Q: What are the two sequences?

A: The target is a SnoaL-like domain-containing protein from Pseudomonadota, possibly a single domain of it: MSDITAAVPAAEPDHDRLLRANLERIFNERDAVVRAAALDQLYVAEPILFEPDNVVRGRAAIGAVAGALLDRFGPTFRFRPVGRAVGHHGMGSLRWEAGPEGGPIAVTGTDVAEIVDGRIGRLWVLLDPPVA

The starting design is a minibinder of 84 residues: MELLEDLSEEEEDEMEERMERQLEEMEEQFEEAKEEFERLKRGGDGGDDDALNALRFIMRMLKYMYENLLPEYLRFVRRRRRRR

Predicted starting complex, target first:
């Protein structure tokens, strides 16, 4: 009667691994060559990044956004996951916080990804609005 | 931000000054990013789409960072003034 621990059938994409890797290996990676290699591994050939005020197309362009953010916000600025990613049917969601090391959390948000054959196809970056 | 219940007057001064510096830095970075964005947009460089993309998101993040911190700063200052 105790089948509660029975394994779920295989075929679910590993949302948590992929979305965490996106934060660590791309949006937290300051070495442009290392970041470019991660983009080739984690993203489809022609990905799309949706931001509140912009749409960014292509691995190289997405990498440029990540690099510029890190350059602007200083050497200890990082995105950090909050909890695990969740998802199903090719969609994954991961909450995050960002700010300098040792400093306050400066901004929070959520990454929502369309996952195609184990890679990110489309990525929505949802910034939490300021708390009233 | 952690709740600090019993700060000394000196520690409260330091906390207030830190928040002020952070707000000033965010404002300065926002204005610098805005100025660079407008300069690049007027320059008509076809190869600067990456820079414009990055600056749009940087400005949005700075705006939200500032708007998150400002209410905390004002509450801190108001509490100090009312209790003193």
């Amino acid at each position: 009667m105790s089948d509660i621990t029975a394994a779920v059938p295989a075929a679910e994409p590993d949302h948590d691994r992929l979305l965490r890797a996106n934060l660590e290996r791309i949006f937290n990676e300051r070495d442009a060559v290392v970041r470019a290699a991660a983009l080739d591994q984690l993203y489809v050939a022609e990905p799309i990044l949706f931001e509140p005020d912009n749409v960014v197309r292509g691995r190289a362009a997405i990498g440029a956004v990540a690099g510029a953010l890190l350059d602007r916000f200083g050497p200890t600025f990082r995105f950090r996951p909050v909890g695990r990613a969740v998802g199903h049917h090719g969609m994954g969601s991961l909450r995050w916080e960002a700010g300098p090391e040792g400093g306050p959390i400066a901004v929070t948000g959520t990454d929502v990804a369309e996952i195609v054959d184990g890679r990110i196809g489309r990525l929505w970056v949802l910034l939490d609005p300021p708390v009233a | 931000m952690e709740l600090l219940e019993d700060l000394s007057e000196e520690e409260e001064d330091e906390m207030e000054e830190r928040m002020e510096r952070q707000l000033e830095e965010m404002e300065e970075q926002f204005e610098e990013a805005k100025e660079e964005f407008e300069r690049l947009k007027r320059g008509g460089d076809g190869g600067d789409d990456d820079a414009l993309n990055a600056l749009r998101f940087i400005m949005r993040m700075l705006k939200y960072m500032y708007e998150n911190l400002l209410p905390e700063y004002l509450r801190f200052v108001r509490r100090r003034r009312r209790r003193r």

Q: Where does it sit?

A: The binder's third helix lies across a hydrophobic patch that includes target Leu69, Phe73, Phe77, Val107 and Leu127, bordered by the polar Glu51, Asp53, Asn54 and Arg72. Its second helix reaches target Arg72. All structures and outcomes here come from prediction, not measurement, and real binding may differ.

Q: What does the first trial, Tyr64Phe, do?

A: Binder Tyr64, in the third helix, rests against target Leu127, Asp128, Pro129 and Pro130. Computed binding goes down sharply. Phenylalanine loses the prolines, and binder Phe57 and Asn68 also shed contacts. The hydroxyl may help seat a ring here, so the parent, the best design so far, stays.

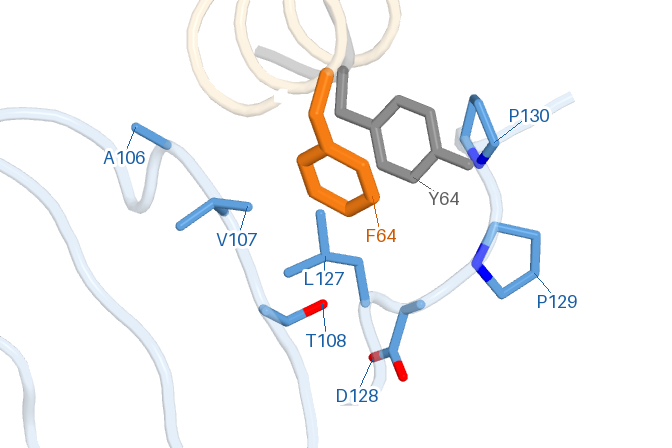
Tyr64Phe near target Leu127 to Pro130, with the old side chain gray, the new one orange and target residues blue. Each close-up shows one of several predicted models, with close polar atoms joined by dashes; the description keeps to bonds found in a majority of the models.

Q: And Asn53Asp, earlier in that helix?

A: Binder Asn53 hydrogen-bonds to target Asn54 and touches Val56. Computed binding is essentially unchanged. Similarly shaped aspartate keeps these contacts, and the substitution is not carried forward.

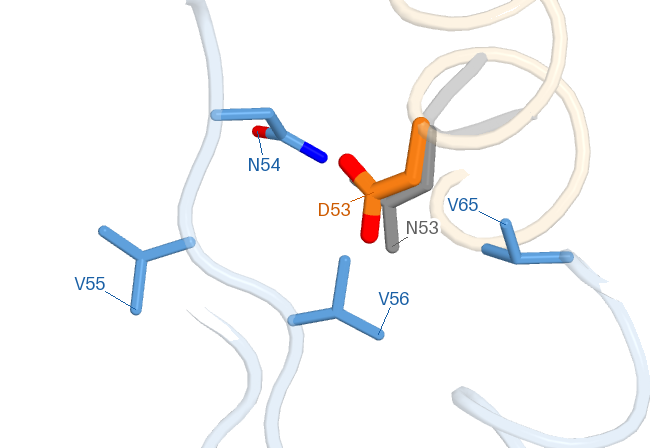
Asn53Asp beside target Asn54 and Val56.

Q: What about Met65Val/Glu67Met?

A: Binder Met65 meets target Phe73, Ala106 and Val107, while Glu67 lies against target Pro130. The design is predicted to bind about as tightly as the parent, which stays. Both new residues keep those partners, and gains and losses elsewhere may cancel.

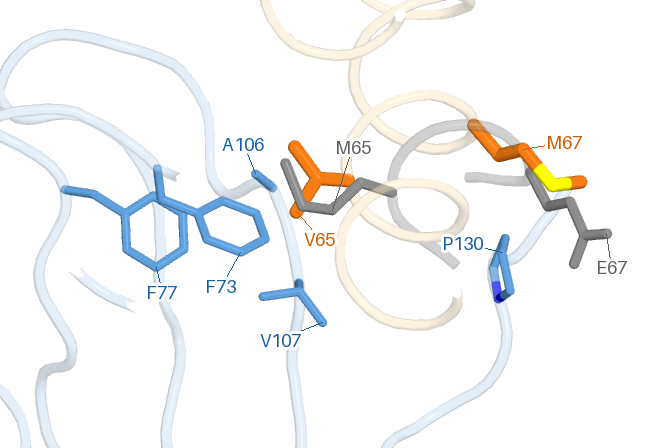
Met65Val/Glu67Met with target Phe73, Ala106, Val107 and Pro130.

Q: How does Phe57Leu fare?

A: Binder Phe57, in the third helix, contacts target Glu51, Pro52, Leu69, Val125 and Leu127. Computed binding goes up, and this becomes the parent. Leucine keeps only Glu51 and Leu69, so the contacts don't explain the gain. Perhaps an aliphatic chain fits more easily than a rigid ring.

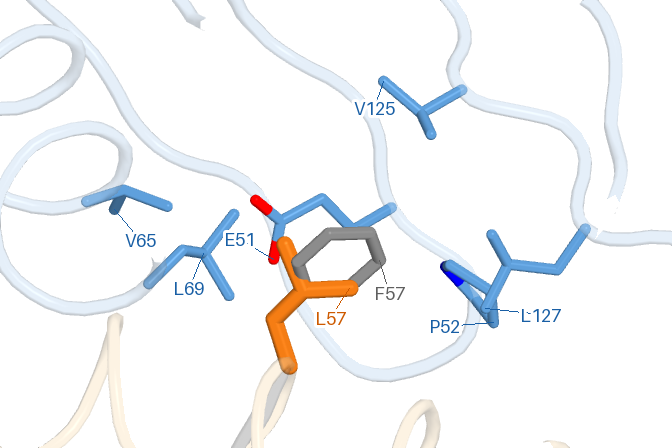
Phe57Leu among target Glu51, Pro52, Leu69, Val125 and Leu127.

Q: What happens with Gln29Asn/Asn68Arg?

A: Binder Gln29, in the second helix, only grazes target Arg72 and Phe73. Binder Asn68 hydrogen-bonds to the backbone of target Ala106. The pair is predicted to bind more tightly and is carried forward. Asn29 hydrogen-bonds to target Arg72, including through backbone, while Arg68 bonds to the backbone of target Ile105 and leans on Ala106. Either substitution, or both, could be responsible.

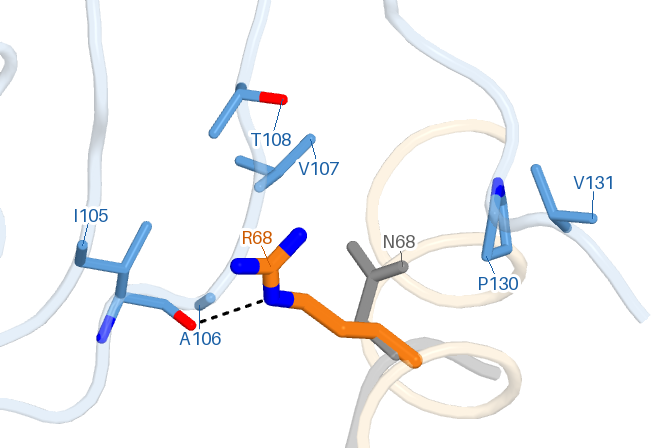
Asn68Arg beside target Ile105, Ala106 and Val107.

Q: And Asn29His/Leu55Phe?

A: Binder Asn29 has those bonds to target Arg72, which Leu55, in the third helix, hardly reaches. Computed binding goes down steeply, so the parent is kept. Neither new ring makes much contact with Arg72, and the arginine's salt bridge shifts from binder Glu36 to Glu32. The lost hydrogen bonds are a plausible cause, though Phe55 may contribute.

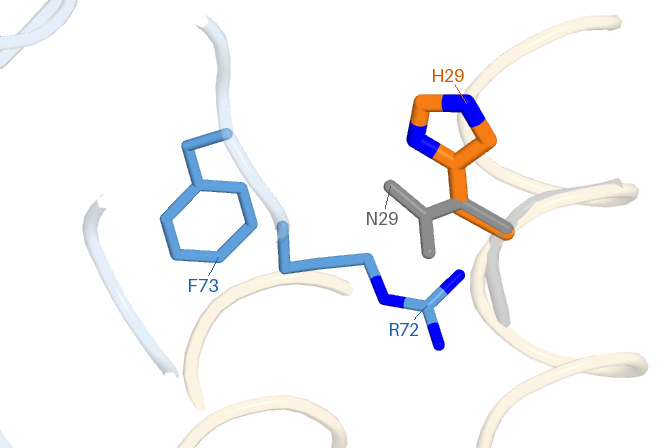
Asn29His near target Arg72 and Phe73.

Q: What does Arg68Val do?

A: Binder Arg68 engages the backbone of target Ile105 and touches Ala106. The variant is predicted to bind far more weakly and is dropped. Valine touches target Pro130 instead. Unlike asparagine or arginine, its side chain cannot donate a hydrogen bond, which this stretch of target backbone seems to favor.

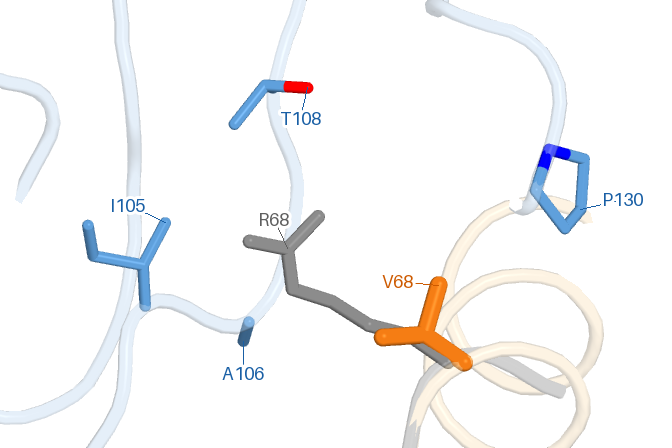
Arg68Val with target Ile105, Ala106 and Pro130.

Q: What about Arg56Ile/Arg60Glu, both in the third helix?

A: Binder Arg56 lies against target Asn54, and Arg60 forms a salt bridge with target Asp53 and touches Leu127. Computed binding goes down, leaving the parent in place. Ile56 contacts target Asp53 and Asn54. Glu60 gains a hydrogen bond to the Asp53 backbone but brings negative charge close to target Glu51 and Asp53. Repulsion is the likely cost, although the substitutions are not separated.

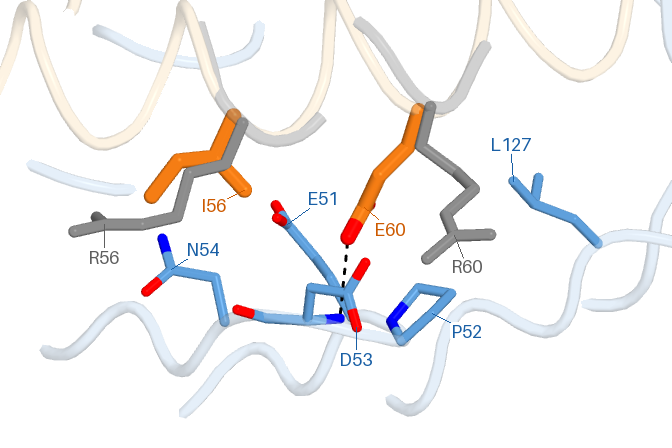
Arg56Ile/Arg60Glu near target Glu51, Pro52, Asp53 and Asn54.

Q: How does Leu57Met/Tyr64Ala turn out?

A: Binder Leu57 touches target Glu51 and Leu69, and Tyr64 runs along target Leu127 to Pro130. This design is predicted to bind more tightly and becomes the parent. Met57 adds target Leu127, binder Arg60 picks up target Pro52, and Ala64 scarcely touches anything. Flexible methionine may make up for the missing ring, but neither substitution can be credited alone. Despite the phenylalanine result, tyrosine is dispensable in this setting.

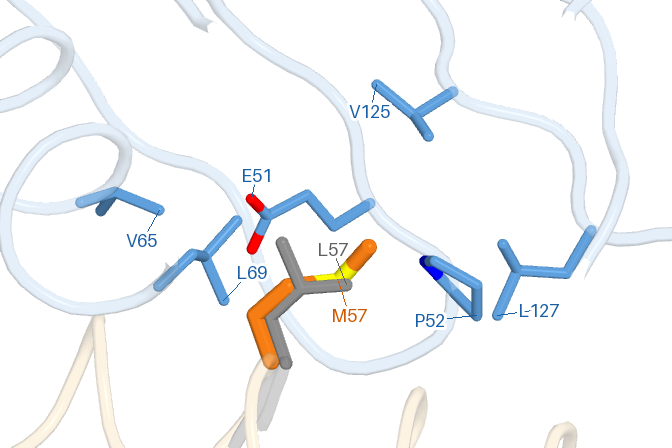
Leu57Met among target Glu51, Leu69 and Leu127.

Q: And Arg60Lys/Met65Pro?

A: Binder Arg60 pairs with target Asp53 and touches Pro52 and Leu127. Binder Met65 contacts target Phe73, Phe77, Ala106 and Val107. There is a large drop in computed binding, and the parent stays. Lysine preserves arginine's contacts, but proline keeps only Val107, and binder Arg68 loses its bond to target Ile105. Proline is the likelier cause, since it lacks the backbone NH that a helix relies on.

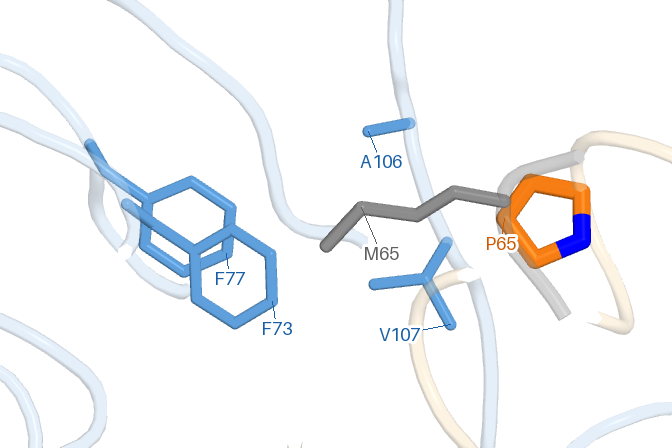
Met65Pro with target Phe73, Phe77, Ala106 and Val107.

Q: What comes of Asn29Trp/Met61Phe?

A: Binder Asn29 hydrogen-bonds to target Arg72, and Met61, in the third helix, nestles among target Leu69, Phe73, Phe77 and Phe79. The pair is predicted to bind more weakly and is not kept. Trp29 trades the Arg72 bonds for contact with target Phe73. Phe61 loses target Phe77 but reaches Trp96, Val107 and Leu127. The added packing may not repay the lost bonds, or Phe61 may itself fit poorly.

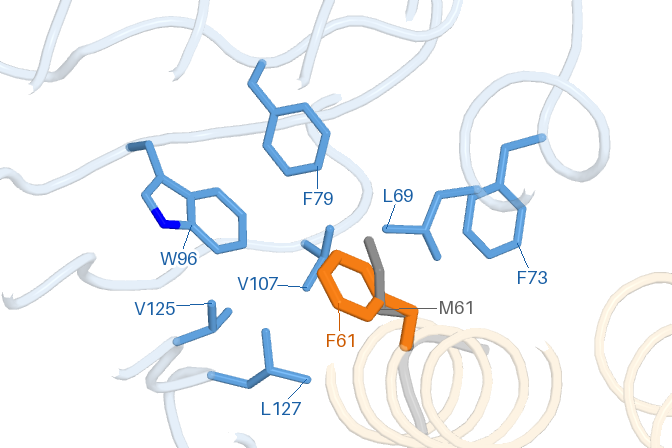
Met61Phe among target Leu69, Phe73, Phe79, Trp96, Val107 and Leu127.

Q: What about Asn29Tyr by itself?

A: The parent's Asn29 again starts out bonded to target Arg72. Computed binding goes down by a wide margin, so asparagine stays. Tyrosine only brushes Arg72, and binder Arg68 slips off target Ala106. This single substitution supports the idea that a small, hydrogen-bonding residue matters at position 29.

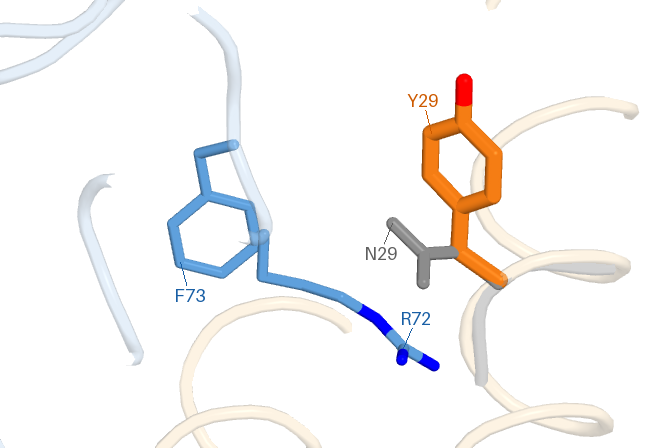
Asn29Tyr near target Arg72 and Phe73.

Q: And Ala64Thr/Met65Phe?

A: Binder Ala64 lightly brushes target Ala106, Val107 and Leu127, while Met65 spans target Phe73, Phe77, Ala106 and Val107. The design is predicted to bind more weakly than the parent, which is retained. Thr64 contacts Val107, but Phe65 keeps only Ala106. The ring may not fit where methionine does, and threonine is also less favorable in a helix than alanine.

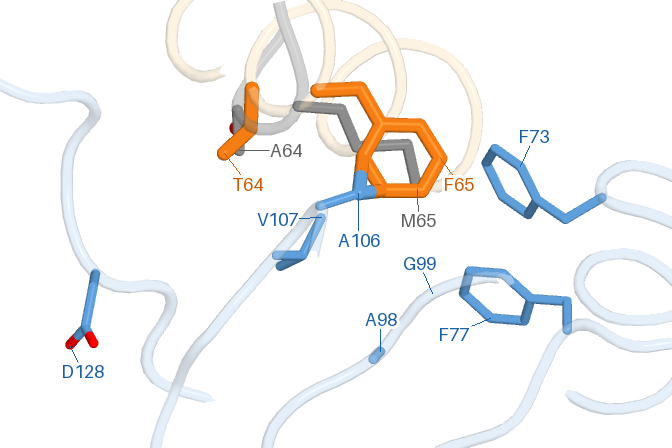
Ala64Thr/Met65Phe near target Phe73, Phe77, Ala106 and Val107.

Q: What does Gly47Glu/Glu67Ala do?

A: Binder Gly47 is in a loop with no lasting target contact, and Glu67 touches target Pro130. Computed binding holds level, and the parent stays. Glu47 makes no lasting contact either, and Ala67 still meets Pro130, suggesting that this contact needs no charge.

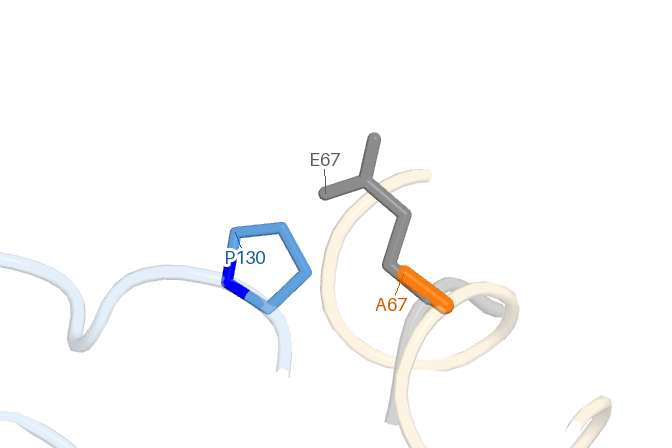
Glu67Ala beside target Pro130.

Q: And Glu67Ala/Arg83Ser?

A: Binder Glu67 lies on target Pro130, while Arg83, at the end of the third helix, has no regular target partner. Computed binding barely moves, so neither is adopted. Alanine again keeps Pro130, and serine adds no contact.

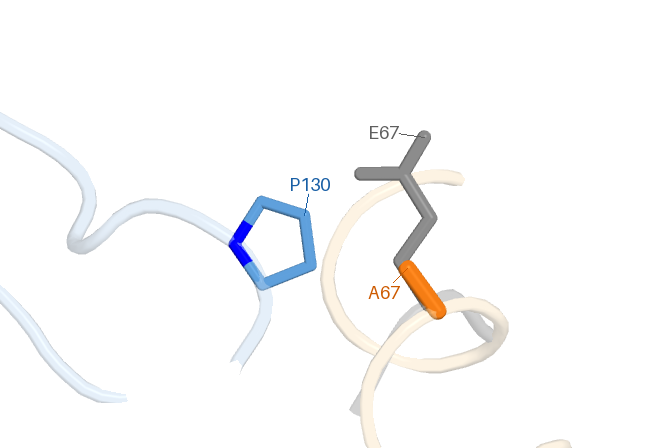
Glu67Ala next to target Pro130.

Q: How about Met15His?

A: Binder Met15, in the second helix, makes no sustained contact with the target. The variant is predicted to bind much like the parent, which remains. Histidine also stays clear, so the position probably matters little to the interface.

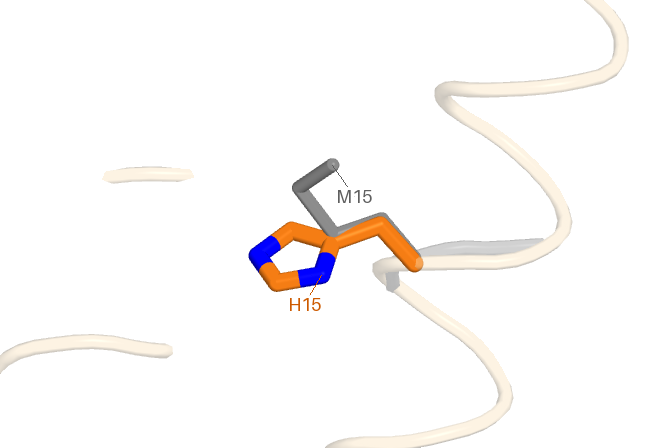
Met15His, with no target residue close enough to be drawn.

Q: Which design is best overall?

A: The one from the Leu57Met/Tyr64Ala trial, which differs from the start by Gln29Asn/Phe57Met/Tyr64Ala/Asn68Arg. It is predicted to bind far more tightly than the starting design, with a confidently modelled interface.

Its sequence is: MELLEDLSEEEEDEMEERMERQLEEMEENFEEAKEEFERLKRGGDGGDDDALNALRMIMRMLKAMYERLLPEYLRFVRRRRRRR

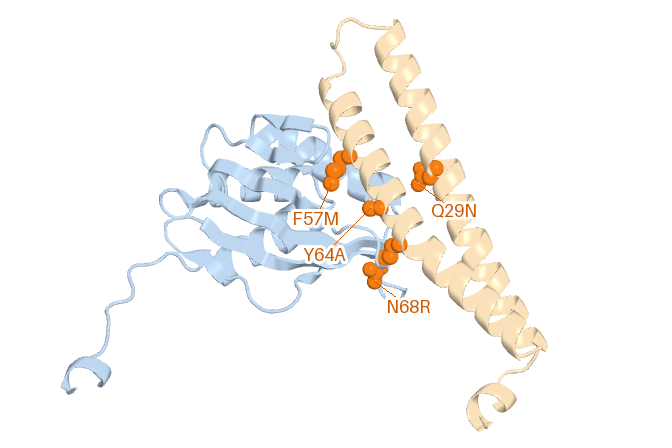
The final complex, with the target pale blue, the binder pale orange and side chains that differ from the start as orange spheres.

Q: What does this target want from a binder?

A: The predictions favor a helix with flexible, nonpolar side chains at its center. Binder Met57, Ile58, Met61, Leu62 and Met65 cover the patch formed by target Leu69, Phe73, Phe77, Phe79, Val107 and Leu127. Leucine is preferred to phenylalanine at binder position 57, and alanine works at 64 alongside Met57.

Around that core, they favor asparagine at binder position 29 for target Arg72, which also pairs with binder Glu36, a hydrogen-bond donor such as Arg68 for the target backbone near Ile105, and a positive charge at binder position 60 facing target Asp53. Binder position 67 tolerates varied side chains, 53 accepts aspartate, and the substitutions tried at 15, 47 and 83 matter little.

They disfavor aromatic residues at binder position 29, valine at 68 and phenylalanine in place of Tyr64. On evidence from paired substitutions only, they also argue against an acid at 60, proline at 65 and phenylalanine at 61 or 65.